Biochemist: The target is YkuK, an uncharacterized Bacillus subtilis protein: MADSFLFYNLSEAQMTFQDVMERLKAFVQKDPRSSYVLSIGTDSQVYRDYTKFITALHLHRTGKGAWGCLKNHTVDRPIHSLREKISLETAYSQETAAHILDGHLMDITDLLLPFTGEGADLTFEVHLDIGKKGLTKDLIQEMTGRITSMGIEAKIKPDSYTAFSYANRFTK

The starting binder is: MLTKEKVIEAAEEYDENPSNATHFDLWLAASIVYFESTDPDDRELAKAVVELLESGGDVMKYLQ

All structures and binding effects here are computed, not measured.

Would L2M/Y34M disrupt binding?

Structural biologist: Yes, predicted binding weakens. In a binder loop, M2 keeps leucine's contact with target F170 and adds R169, while M34 in helix 2 still meets target L10. Despite some gains elsewhere, hydrogen bonds to target S165 and K64 disappear, which may explain the decline. Both swaps are dropped.

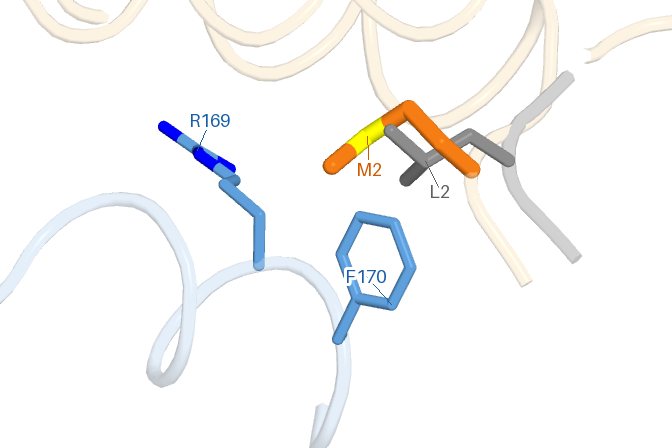
L2M beside target R169 and F170, with the old side chain gray, the new one orange and target residues blue. Dashes in these pictures mark polar contacts in a single prediction; the text follows the consensus of the predictions, so the two can differ.

Biochemist: Does N20M/F35T make the binder stick better?

Structural biologist: No, modelled binding is probably worse, so the parent stays. In helix 2, methionine reaches target V37 but gives up asparagine's hydrogen bond to target H60. Phenylalanine covers target Y8, N9 and L10, whereas threonine touches only Y8. Backbone hydrogen bonds to target K64 and A66 also go.

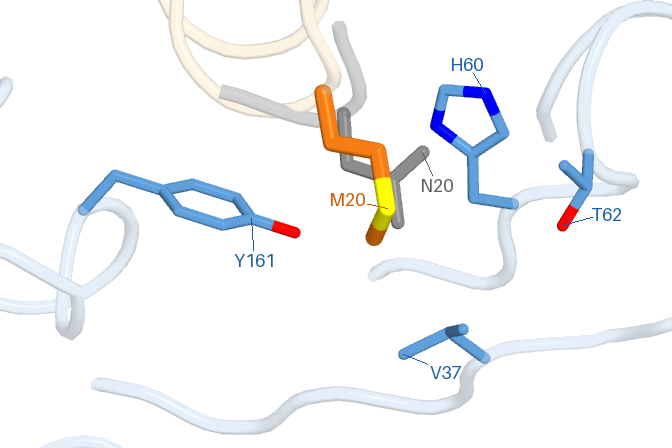
N20M with target V37, H60 and Y161.

Biochemist: Is binding worse or better with L2T/F35A/V50G?

Structural biologist: Better, by prediction, and this becomes the parent. Binder T2 still meets target F170, A35 retains only target Y8, and G50 in helix 3 largely loses valine's contact with target L10. Meanwhile, binder K6 settles against target R169 and F170, hydrogen bonding to the R169 backbone. That may outweigh the losses, though no single swap can take the credit.

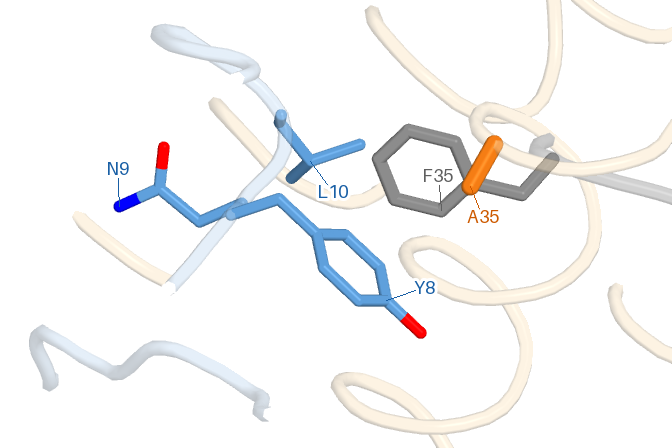
F35A with target Y8, N9 and L10.

Biochemist: Would W27S disrupt binding?

Structural biologist: Yes, predicted binding falls sharply. From helix 2, tryptophan lies against target strand residues H58, G68, C69 and L70. Serine makes no lasting contact, presumably being too small to span that surface, and binder E54 loses its hold on target A66. W27 stays.

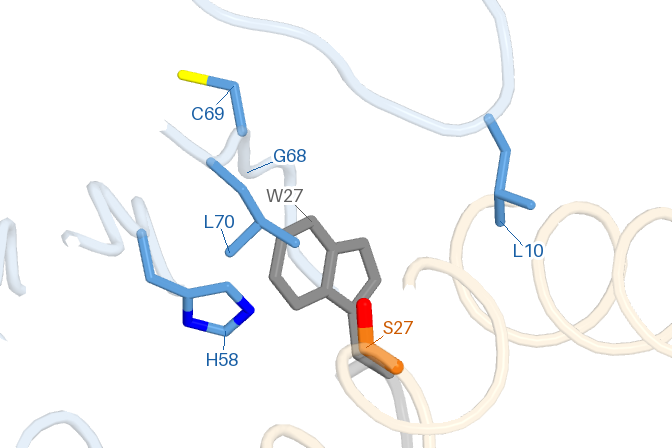
W27S with target H58, G68, C69 and L70.

Biochemist: Does N20S/S31T/Y34L improve binding?

Structural biologist: No, computed binding stays roughly where it was. Along helix 2, serine preserves the hydrogen bond to target H60, and leucine replaces tyrosine against target L10. Binder T31 meets target N9 and L70, where S31 only grazes the surface. Lost contacts from binder T2 and K47 may offset the gains. The parent stands.

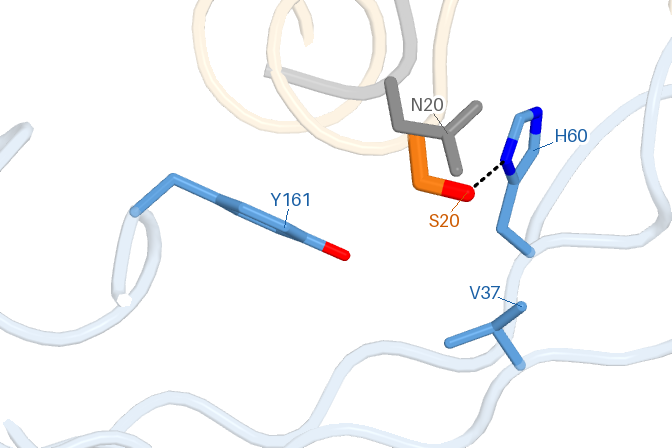
N20S with target V37, H60 and Y161.

Biochemist: Is binding worse or better with A35F?

Structural biologist: Neither; the prediction is about the same, and A35 stays. Restoring phenylalanine recovers target N9 and L10 alongside Y8, apparently without net benefit. This suggests that F35A alone does not explain the earlier improvement.

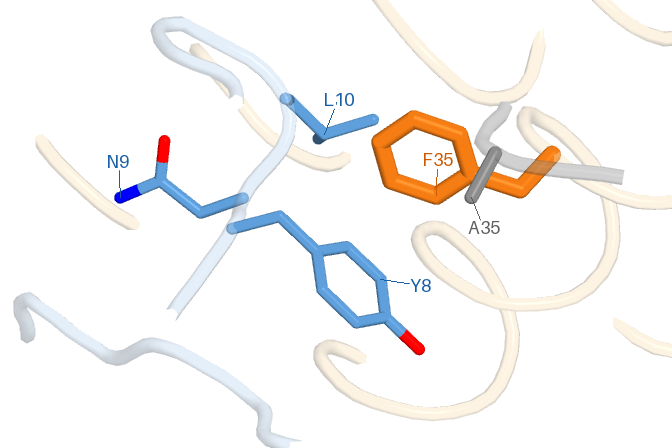
A35F with target Y8, N9 and L10.

Biochemist: Would W27T/S31Y/S55Y disrupt binding?

Structural biologist: Yes, modelled binding is far worse, and the candidate is dropped. Binder T27 only brushes target H58. Binder Y31 takes over much of tryptophan's patch and hydrogen bonds to the backbone of target G68, but apparently cannot compensate. In helix 3, position 55 hardly reaches target K64 as either serine or tyrosine.

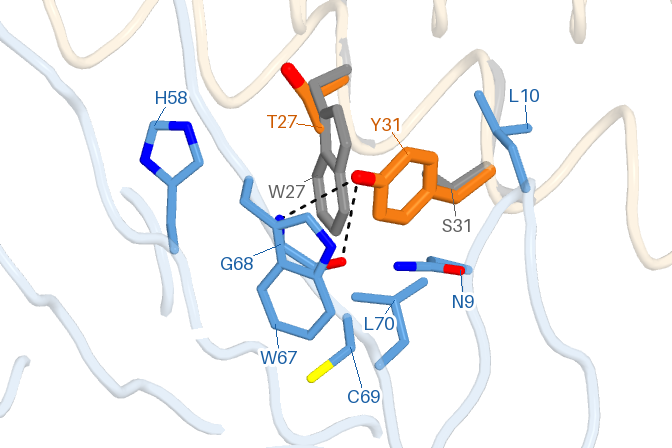
W27T/S31Y with target L10, H58, G68, C69 and L70.

Biochemist: Does A21M/L28G/K47H make the binder stick better?

Structural biologist: No, predicted binding is much worse, and no reliable bound arrangement emerges. In the parent, which stays, A21 touches target Y161, L28 nestles among target L70, S165 and Y166, and K47 hydrogen bonds to the backbone of target L10. Glycine could both remove hydrophobic packing and loosen helix 2, but its effect is not isolated.

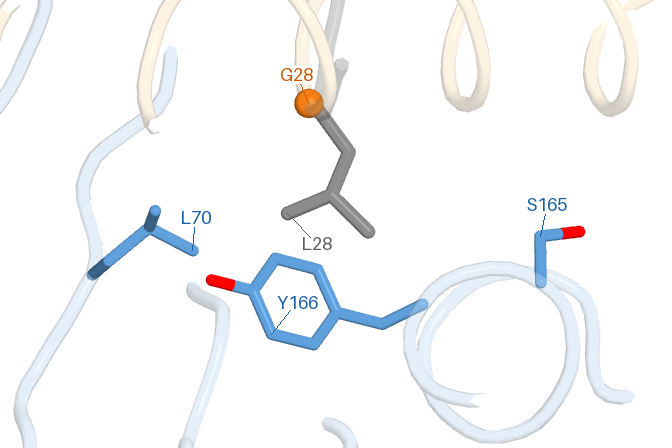
L28G with target L70, S165 and Y166.

Biochemist: Is binding worse or better with N20E?

Structural biologist: Neither; computed binding is essentially unchanged. Like asparagine, glutamate hydrogen bonds to target H60 and rests against Y161, although binder T2 and H23 lose contacts. N20 stays.

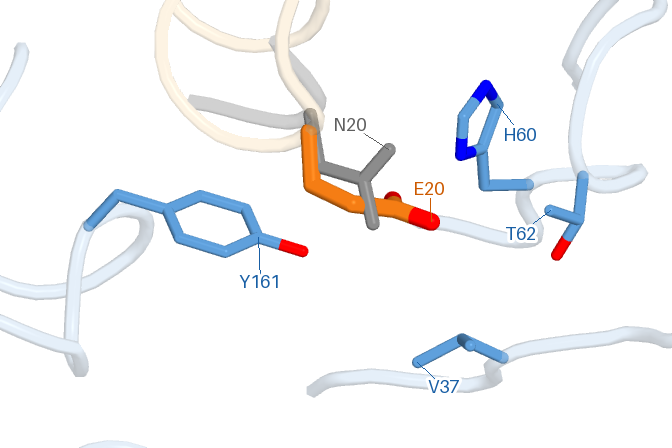
N20E with target V37, H60 and Y161.

Biochemist: Would D25N disrupt binding?

Structural biologist: No, it slightly enhances predicted binding and joins the parent. This helix 2 position trades aspartate's salt bridge with target R169 for a hydrogen bond to target S165. A neutral amide may be easier to bury, particularly with binder E9 available to pair with that arginine.

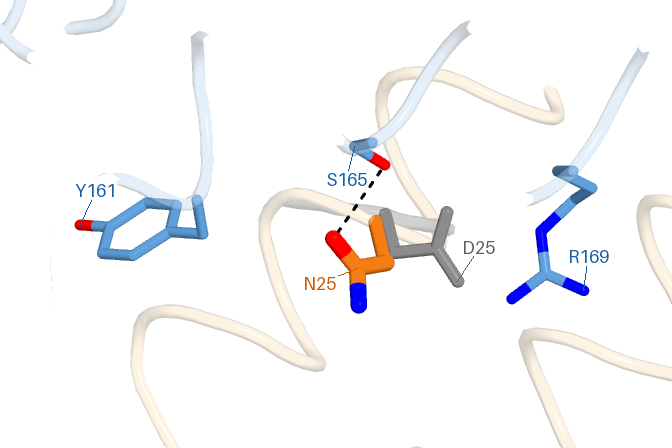
D25N with target Y161, S165 and R169.

Biochemist: Does A35F help this parent stick better?

Structural biologist: No, predicted binding is far worse, so alanine stays. The ring again adds target N9 and L10, but binder T2 and K6 lose their packing against target F170, and binder E9 loses its salt bridge to target R169. The swap is neutral with D25, so its cost appears to depend on the background, perhaps through a shift in how the binder sits.

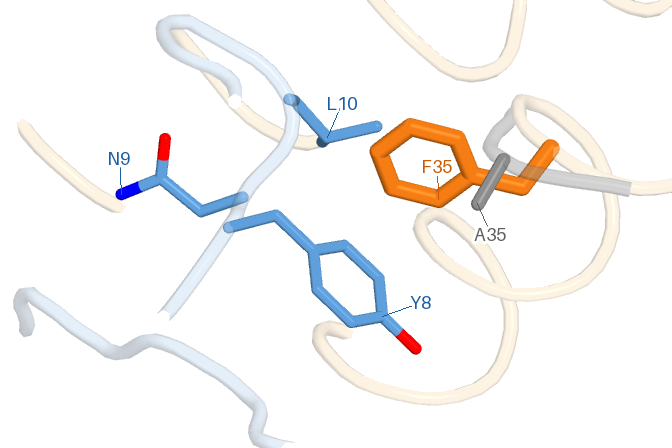
A35F beside target Y8, N9 and L10.

Biochemist: Is binding worse or better with E12R/L26A?

Structural biologist: Better in the prediction, and both swaps carry forward. Neither position 12 in helix 1 nor 26 in helix 2 holds a steady target contact, before or after. Binder A10 newly touches target R169, but the contacts do not really explain the gain.

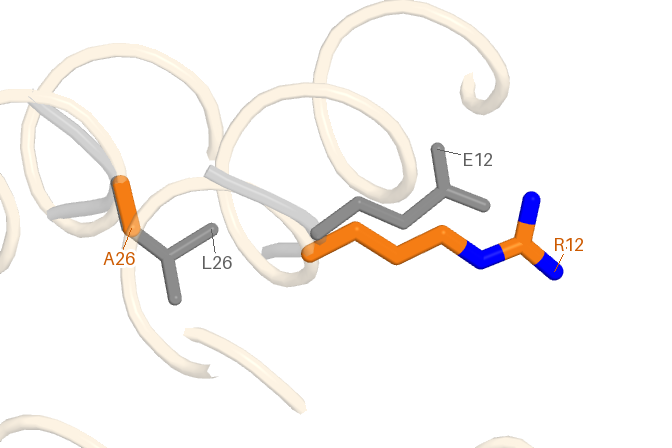
E12R/L26A, with no target residue close enough to draw.

Biochemist: Would A21I/F24H/Y34P disrupt binding?

Structural biologist: Yes, modelled binding suffers badly, and the parent stands. Binder I21 and P34 retain contacts with target Y161 and L10, respectively. Binder H24 gains a hydrogen bond to target H58 but loses phenylalanine's packing against target A56 and S165. A more polar ring may suit that site poorly, and proline may distort helix 2; the effects cannot be separated here.

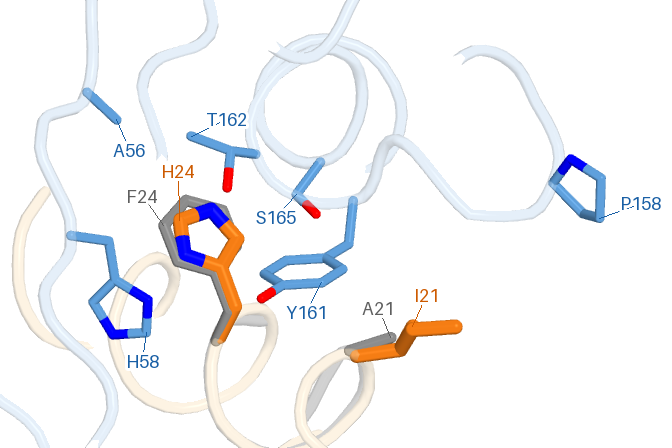
A21I/F24H with target A56, H58, Y161 and S165.

Biochemist: Does N20E improve binding in this parent?

Structural biologist: No, it makes predicted binding worse, so N20 stays. Glutamate keeps the hydrogen bond to target H60 and adds another to Y161. However, binder T2 and H23 again lose contacts, and now binder K6 also stops packing against target R169. Since the swap is neutral in an earlier parent, its charge alone seems an unlikely explanation.

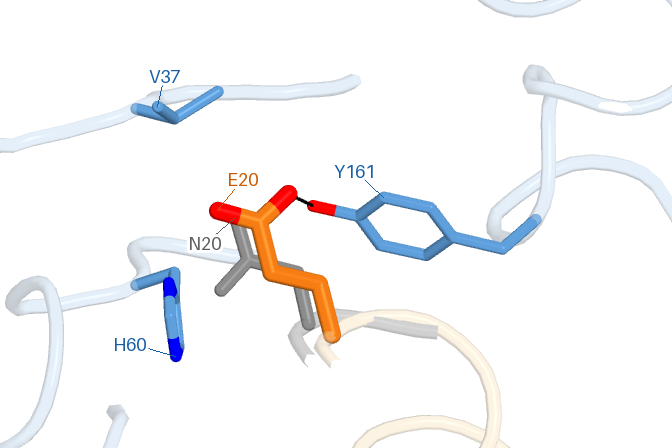
N20E beside target V37, H60 and Y161.

Biochemist: Which candidate is best overall?

Structural biologist: The one carrying L2T/E12R/D25N/L26A/F35A/V50G, with a confidently modelled interface and far better predicted binding than the start: MTTKEKVIEAAREYDENPSNATHFNAWLAASIVYAESTDPDDRELAKAVGELLESGGDVMKYLQ

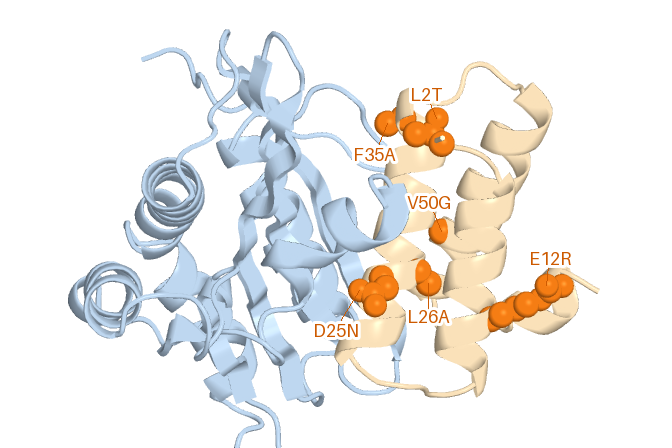
The final complex, with the target pale blue, the binder pale orange and side chains that differ from the start as orange spheres.

Biochemist: What does this target want from a binder?

Structural biologist: The predictions favor a hydrophobic face on helix 2, with aromatic F24 and W27 and aliphatic L28 and I32 covering the target's strands and its helix from Y161 to F170. The case for W27 is clearest. Support for F24 and L28 comes from combined swaps, and for I32 from contacts alone.

Around that face, they favor neutral hydrogen-bonding side chains at binder positions 20 and 25, facing target H60 and S165, and a small alanine at 35. In the final model, binder K6, E9 and E13 engage target R169, binder E36 pairs with target K52, and binder K47 and E54 hydrogen bond to the target's backbone.

They argue against shrinking W27 and, less directly, against a polar residue at 24 or glycine or proline within helix 2. They also discourage adding local contacts, as binder F35 or E20 can, at the expense of those around target R169 and F170.